Mutating a nanobody against an HD domain-containing protein

The target is an HD domain-containing protein from Eubacteriales.

Target sequence: MIFDNFSYIKTEPLSGDIRTDVKNILLINGRSNTYIHVANVADRNALISKTYDLDHDKCVIAGLLHDISAVIRPEDMLKYAYENRLEVCEAERKYPFLLHQRLSKICAVEYFNISDEEILSAIECHTTLKKCPSKYEMSLFIADKLAWDREGLPPFYEEVNAALDISLEAACYKYMEYMVDNDMILCPHDNWIEAYEQLKNMGEIA

Starting nanobody, numbered sequentially along the chain: EVQLVESGGGLVQAGGSLRLSCVASGIDLEYYPIAWYRQPPGNERDWVATILGDETKEADSVKGRFTVSRDNAKNTLYLQMNSLEPEDTATYYCWDENHRIWGQGTLVTVSS

Predicted starting complex, target first:
Amino acid sequence: MIFDNFSYIKTEPLSGDIRTDVKNILLINGRSNTYIHVANVADRNALISKTYDLDHDKCVIAGLLHDISAVIRPEDMLKYAYENRLEVCEAERKYPFLLHQRLSKICAVEYFNISDEEILSAIECHTTLKKCPSKYEMSLFIADKLAWDREGLPPFYEEVNAALDISLEAACYKYMEYMVDNDMILCPHDNWIEAYEQLKNMGEIA
Amino acid sequence: EVQLVESGGGLVQAGGSLRLSCVASGIDLEYYPIAWYRQPPGNERDWVATILGDETKEADSVKGRFTVSRDNAKNTLYLQMNSLEPEDTATYYCWDENHRIWGQGTLVTVSS
Repeated sequence: MIFDNFSYIKTEPLSGDIRTDVKNILLINGRSNTYIHVANVADRNALISKTYDLDHDKCVIAGLLHDISAVIRPEDMLKYAYENRLEVCEAERKYPFLLHQRLSKICAVEYFNISDEEILSAIECHTTLKKCPSKYEMSLFIADKLAWDREGLPPFYEEVNAALDISLEAACYKYMEYMVDNDMILCPHDNWIEAYEQLKNMGEIA
Repeated sequence: EVQLVESGGGLVQAGGSLRLSCVASGIDLEYYPIAWYRQPPGNERDWVATILGDETKEADSVKGRFTVSRDNAKNTLYLQMNSLEPEDTATYYCWDENHRIWGQGTLVTVSS
């Protein structure tokens, strides 16, 4: 089990209620702000699920679990990947925290016993997205950007939120366009680039 | 608990310089993308610059005038602001995207 590789990670027996279990593991590992974030993302993803006729419970679970690997120190993520023979791309080497999406998927499988591929694939690409993304993948990607509970909305917030009224694809593109236009991508992951180019081409055709 | 604390803001004449600091506790800044944002009075927060490892990017509006850097031994992020203009007047925040936390902000006022 993935957490056994990290002596500093504390665990408790699962209650069977996913929100309680995520909260407890994040709090006992000193990640209370991460719990606030993932709870807000789960709630926002649930709202998107209603708009786009997605499975509510899948969207909540994906939101709750998408950053569960935050209990793992970033300096240990790259070592874990090599020791477990995960292929590591150049972006992940330069920015080891990009591995958190893949490690959160592994945590979801091994510790939380999640087997639903729509949940797992959404978690695995929630930071980078990917080419030909599913609705669950796009929904979580956008929920992660729009779930904001603090003063000072991000500058992209209103444009992305308005694009979400049109489609999931439009919302993803608007966010990614903002990031490219403002040179905010330091270590582009190939999946991010491919998703961006595909969504850009769809918008130019439409 | 993760905390970010900004300092170094103040009143400066146009053409002047300031250096802002963001001191972190609860995390090691070296391993996370940390950004500077600014909020002009009555406006939204705008991205200014980001640092991750040895890589940096600055917004076009500040490129060549602002430089972001990090001192790992002090766990401190810096924003060196040169050739300041009245349009640079804002509250400046540091932002940890991975922990979703803002600092409290430090006010920079550039007078003409």

Nothing here is measured in a laboratory: all structures and binding effects are computational predictions.

1. Q: What does p.Tyr32Phe do in the nanobody's CDR1? A: Predicted affinity stays about level. Like tyrosine, phenylalanine rests against the target's Pro74 and Phe97, which suggests that the ring can make these nonpolar contacts without a hydroxyl. The starting design remains the parent sequence.

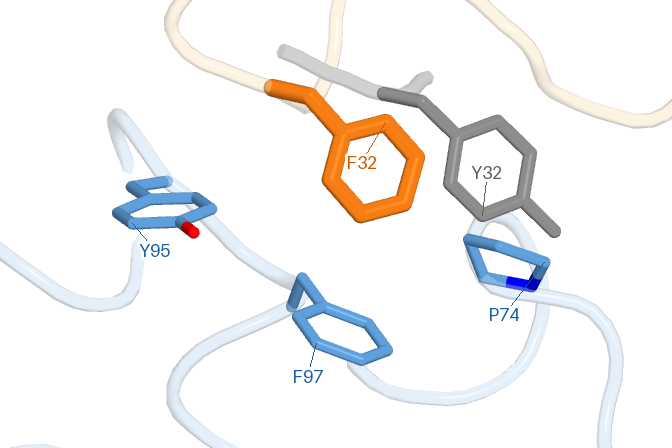
Close-up of p.Tyr32Phe with target Pro74, Tyr95 and Phe97; in close-ups the old side chain is gray, the new one orange and the target's residues blue. Here and below, any dashes link polar atoms that lie close in one sampled model; the text goes by what most predictions agree on, which may be fewer bonds.

2. Q: What happens with p.His99Gly, in CDR3? A: The mutation is expected to hurt binding. The histidine only grazes target Asn33 and Arg150, yet the mutant cannot be placed reliably on the target. Such faint contacts explain little; glycine may make the loop too flexible. His99 stays.

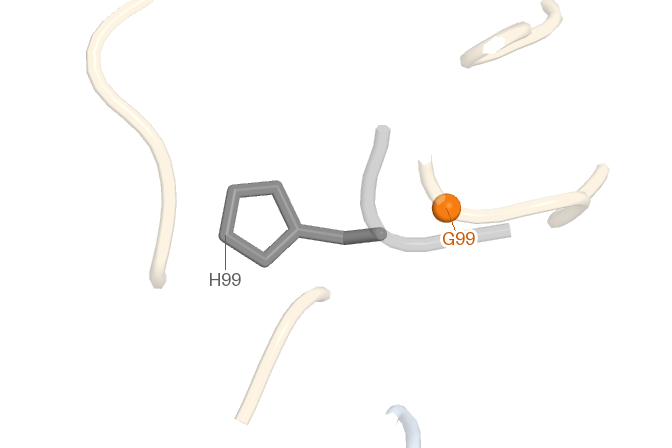
Close-up of p.His99Gly, with no target residue near enough to be drawn.

3. Q: How does p.Glu55Asp, which shortens an acidic side chain in CDR2, affect binding? A: Predicted affinity rises. Aspartate keeps glutamate's salt bridge to target Lys94 and adds a hydrogen bond to target Tyr95, so the shorter reach seems to position the carboxylate for both partners. Nearby, binder Pro33 moves from Tyr95 to target Phe97, which binder Leu52 now also meets, while binder Arg100 loses its hydrogen bond to target His37. This mutant becomes the parent sequence.

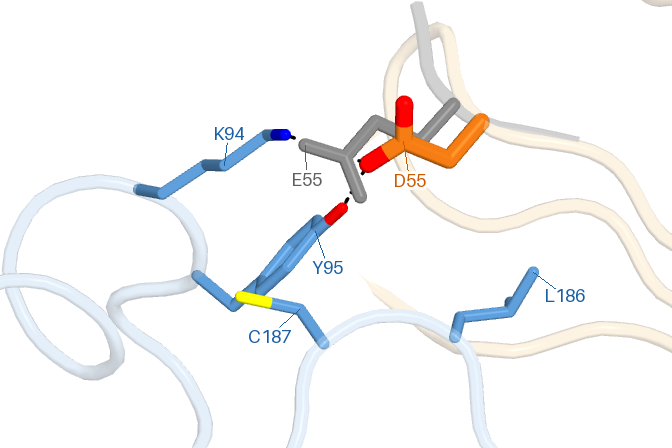
Close-up of p.Glu55Asp with target Lys94, Tyr95, Leu186 and Cys187.

4. Q: Does the isomer swap p.Ile101Leu matter in CDR3? A: Binding is predicted to be much the same. Isoleucine lies against target Asn33, whereas leucine just brushes target Arg150. The Asn33 contact therefore appears to contribute little, and the parent sequence is unchanged.

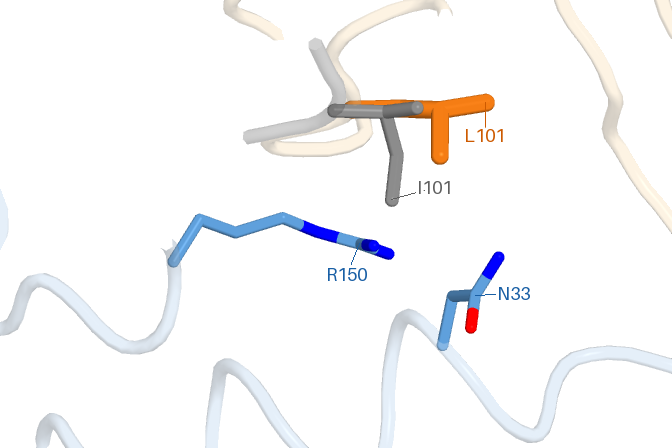
Close-up of p.Ile101Leu with target Asn33 and Arg150.

5. Q: What is the effect of p.Lys57Tyr in CDR2? A: It is predicted to diminish binding sharply. The lysine runs along the target loop from Asp183 to Leu186 and forms a salt bridge with Asp183. With tyrosine, no dependable binding arrangement emerges. A bulky, neutral ring probably cannot replace a flexible chain with a positive tip, and Lys57 is retained.

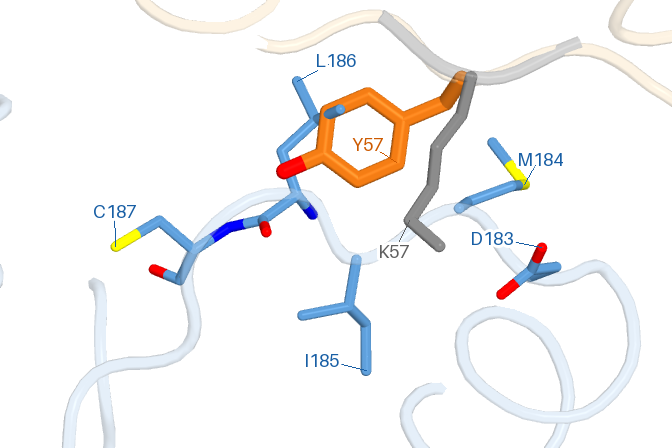
Close-up of p.Lys57Tyr, laid onto the parent's pose, with target Asp183, Met184, Ile185, Leu186 and Cys187.

6. Q: Back in CDR1, what follows from p.Tyr32Gly? A: Predicted affinity falls. Glycine makes no lasting contact where tyrosine met target Pro74 and Phe97, and binder Pro33 and Leu52 lose touch with Phe97 too. The ring seems to support a small nonpolar cluster, and the parent sequence keeps it.

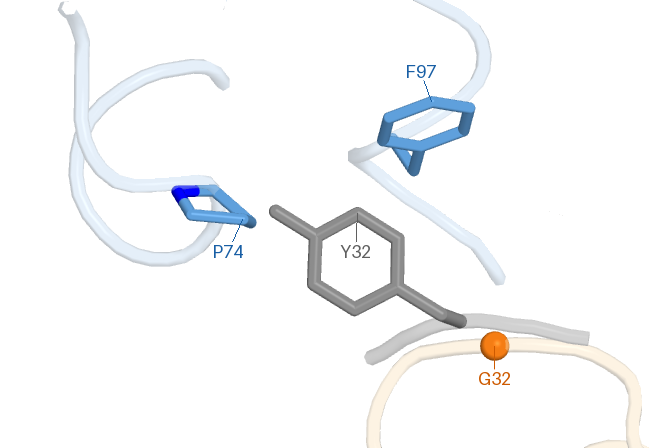
Close-up of p.Tyr32Gly with target Pro74 and Phe97.

7. Q: How does the target respond to p.Leu52Phe in CDR2? A: The mutation is expected neither to help nor to hurt appreciably. Both side chains nestle against target Tyr95, Phe97 and Leu186. This hydrophobic patch apparently accepts a larger, aromatic partner without rewarding it, so Leu52 remains.

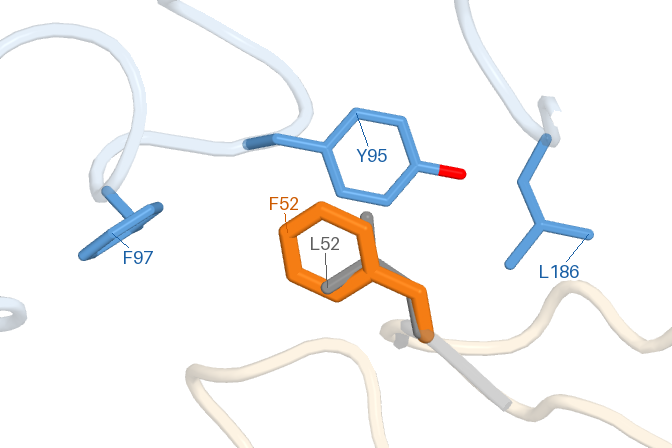
Close-up of p.Leu52Phe with target Tyr95, Phe97 and Leu186.

8. Q: What about p.Lys57His, which puts an imidazole in CDR2? A: This is predicted to diminish binding. Histidine hydrogen-bonds to the backbone of target Asp183 and Leu186, but the salt bridge to Asp183 is gone. The nanobody shifts, gaining a salt bridge from its Arg45 to target Glu151 while its Tyr32 and Leu52 leave target Phe97. Histidine is shorter than lysine and mostly neutral, which may explain the setback. The mutation is dropped.

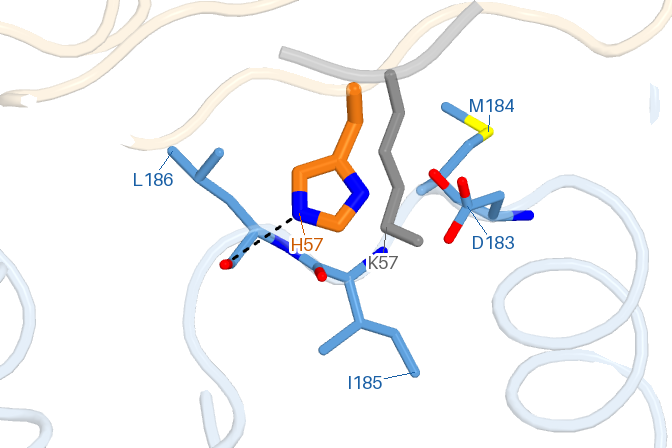
Close-up of p.Lys57His with target Asp183, Met184, Ile185 and Leu186.

9. Q: What does p.Tyr32Phe do now that the parent sequence carries Asp55? A: This time it is expected to hurt. The ring still meets target Pro74 and Phe97, so local contacts do not explain the result. Farther away, binder Lys57 loses contact with target Met184 and Ile185, and binder Tyr37 gains a hydrogen bond to target Tyr178. The difference from mutant 1 may reflect the new background or uncertainty in the prediction. Tyr32 stays.

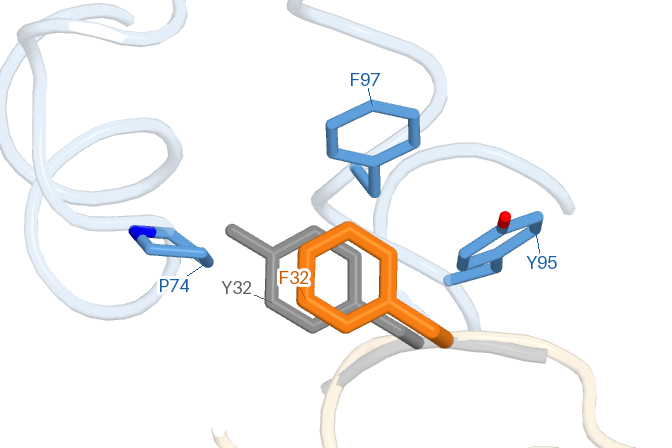
Close-up of p.Tyr32Phe with target Pro74, Tyr95 and Phe97.

10. Q: Where does p.Leu52Asp, a charge in CDR2, lead? A: Predicted affinity falls steeply. Leucine covers target Tyr95, Phe97 and Leu186, whereas the aspartate mutant finds no convincing position on the target. Since phenylalanine is tolerated here, the likely problem is lost hydrophobic contact, plus the cost of pulling a carboxylate out of water. The parent sequence stands.

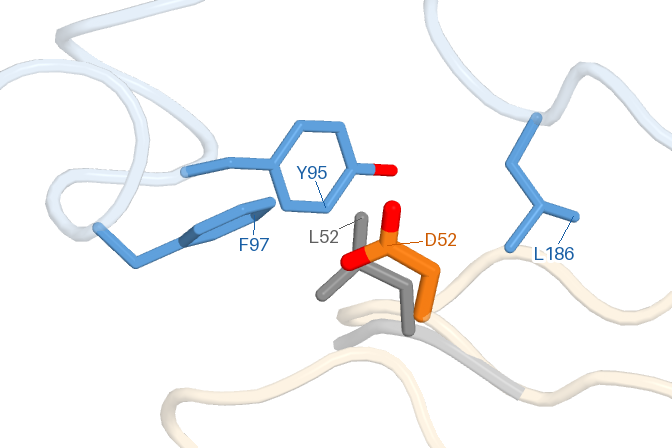
Close-up of p.Leu52Asp, laid onto the parent's pose, with target Tyr95, Phe97 and Leu186.

11. Q: What comes of reversing a CDR2 charge with p.Lys57Glu? A: It is expected to hurt binding severely. The modelled complex becomes unreliable, plausibly because an acid facing target Asp183 turns a salt bridge into repulsion. Tyrosine, histidine and glutamate all lack lysine's dependable positive charge, and all do worse. Lys57 is kept.

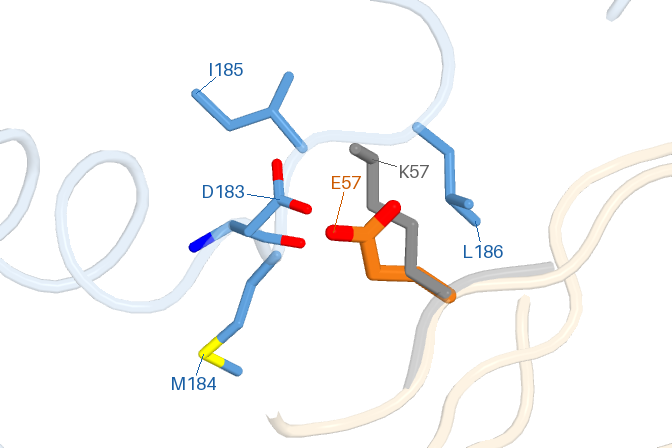
Close-up of p.Lys57Glu, laid onto the parent's pose, with target Asp183, Met184, Ile185 and Leu186.

12. Q: How does p.Tyr31Glu fare in CDR1? A: The mutation is predicted to diminish binding. Tyrosine leans on target Pro74 and Glu75; glutamate gives up Pro74 and brings a negative charge next to Glu75. The nanobody also shifts, and its Tyr32 separates from target Phe97. Lost ring contact and repulsion could both contribute. Tyr31 stays.

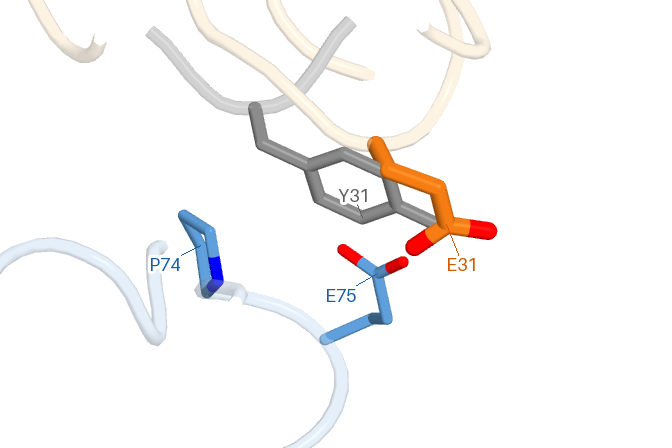
Close-up of p.Tyr31Glu with target Pro74 and Glu75.

13. Q: What does a methyl group added to CDR1 by p.Gly26Ala change? A: Predicted affinity hardly moves. Glycine only skims target Arg31, and alanine has no persistent target contact. Some contacts lapse elsewhere, including that of binder Leu52 with target Leu186, at no evident cost. The position seems peripheral, and the parent sequence keeps Gly26.

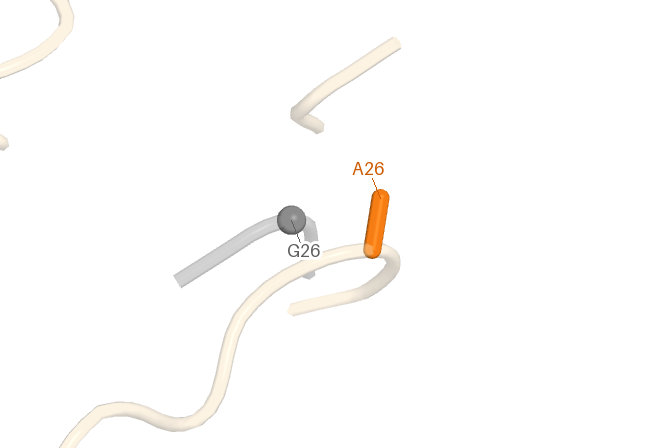
Close-up of p.Gly26Ala, with no target residue near enough to be drawn.

14. Q: What happens when p.Asp55Asn turns a CDR2 acid into an amide? A: Predicted affinity falls. Asparagine preserves the hydrogen bond to target Tyr95 but cannot form the salt bridge with target Lys94. Glutamate offers the bridge alone and asparagine the hydrogen bond alone, so aspartate probably leads by supplying both. Asp55 is retained.

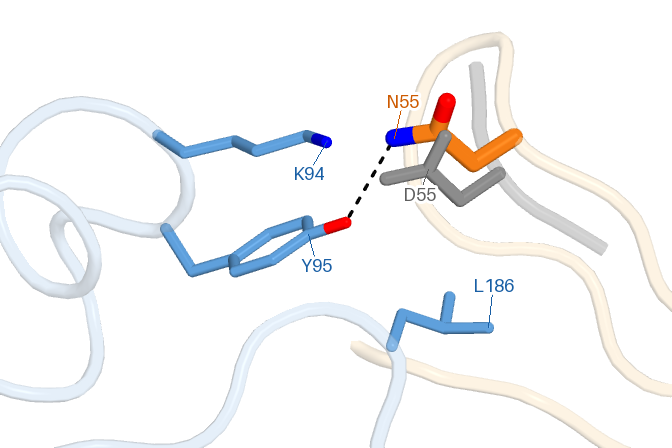
Close-up of p.Asp55Asn with target Lys94, Tyr95 and Leu186.

15. Q: Does the isomer swap p.Ile51Leu matter in CDR2? A: It is expected to hurt. Isoleucine has only a glancing contact with target Leu186, yet the mutant cannot be positioned with confidence. The contacts do not account for this; the β-branched side chain may help hold CDR2 in shape. Ile51 stays.

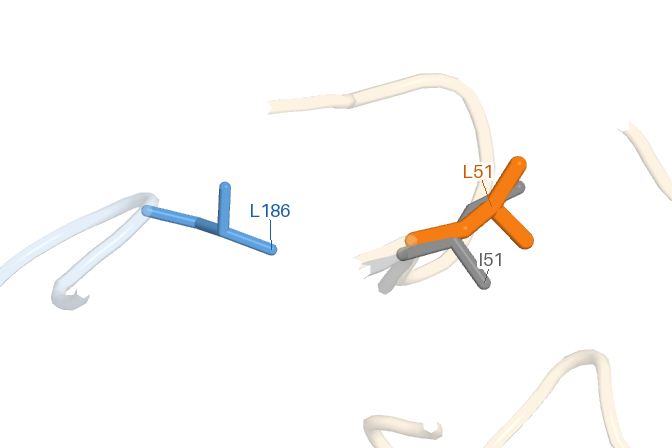
Close-up of p.Ile51Leu with target Leu186.

16. Q: What is the effect of p.Gly53Ala in CDR2? A: The prediction shows essentially no change in binding. Alanine, like glycine, sits at the very edge of contact with target Tyr95. A methyl group apparently fits but reaches nothing useful, and the parent sequence stays as it is.

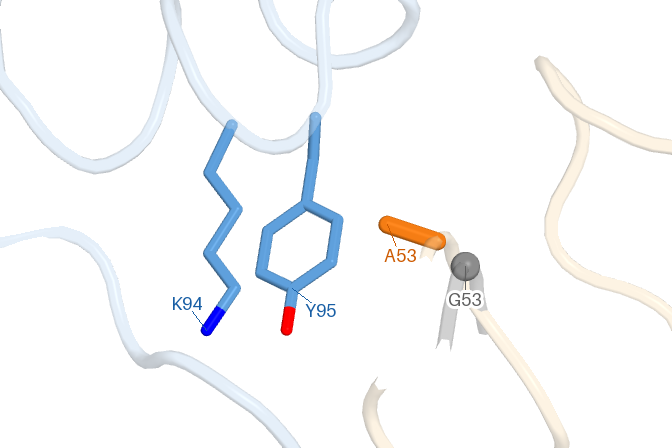
Close-up of p.Gly53Ala with target Lys94 and Tyr95.

17. Q: And what does p.Gly53Arg do at the same position? A: It is predicted to boost binding greatly. Where glycine hardly reaches target Tyr95, arginine lies against it and hydrogen-bonds to the backbone of target Lys94. Binder Leu52 also gains contact with target Cys187, and binder Glu1 and Val2 with target Gly30 and Arg31, respectively. Given alanine's neutral result, length and a hydrogen-bonding tip probably make the difference. This mutant becomes the parent sequence.

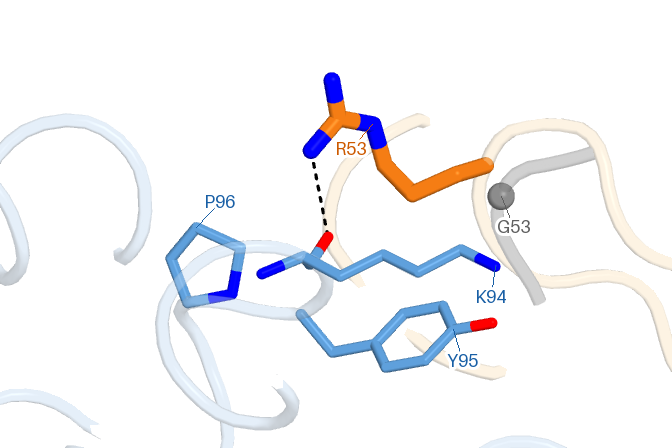
Close-up of p.Gly53Arg with target Lys94, Tyr95 and Pro96.

18. Q: What does p.Asn98Phe bring to CDR3? A: The mutation is expected to help. In the parent sequence, asparagine only grazes target Asp67, Phe97 and His100, whereas phenylalanine settles against target Ala70 and His100. The larger, nonpolar ring likely fills space that the amide leaves open. The mutation is carried forward.

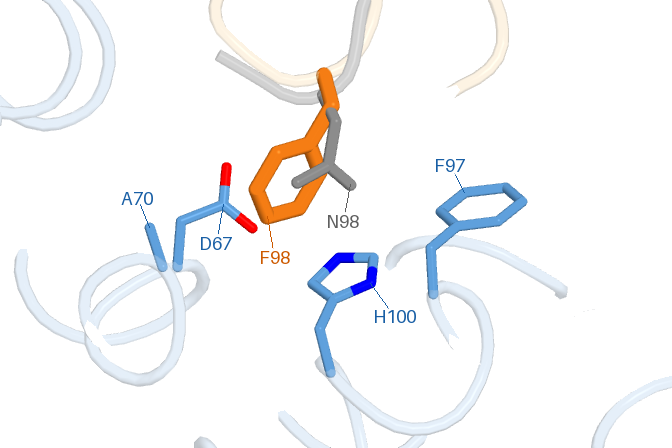
Close-up of p.Asn98Phe with target Asp67, Ala70, Phe97 and His100.

The best design overall is p.Gly53Arg/p.Glu55Asp/p.Asn98Phe. It is predicted to bind far better than the starting nanobody, and its interface is modelled with confidence.

Final sequence: EVQLVESGGGLVQAGGSLRLSCVASGIDLEYYPIAWYRQPPGNERDWVATILRDDTKEADSVKGRFTVSRDNAKNTLYLQMNSLEPEDTATYYCWDEFHRIWGQGTLVTVSS

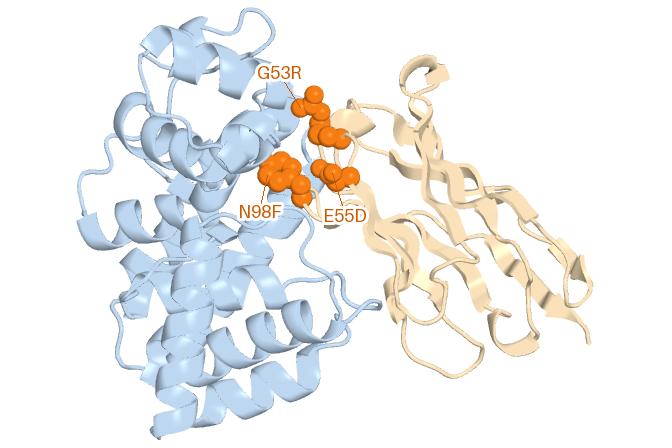
The whole final complex, with the target pale blue, the binder pale orange and the side chains that differ from the start as orange spheres.

What, then, does this target want from a binder? The predictions favor an interface carried largely by CDR2. Target Lys94 and Tyr95 are best served by a short acid at binder position 55 and a long hydrogen-bond donor, arginine, at 53. Target Tyr95, Phe97 and Leu186 call for a hydrophobic side chain at binder position 52, either leucine or phenylalanine, and target Asp183 for the flexible, positive lysine at 57.

Outside CDR2, the predictions favor tyrosines at binder positions 31 and 32, against target Pro74, and phenylalanine at 98, against target Ala70 and His100. Binder Arg100 forms a salt bridge with target Asp144, although no mutant tests its worth. The predictions argue against acids at binder positions 31, 52 and 57, rings at 57, loss of the charge at 55 and glycine at 32. They also favor leaving binder Ile51 and His99 alone, little as either touches the target.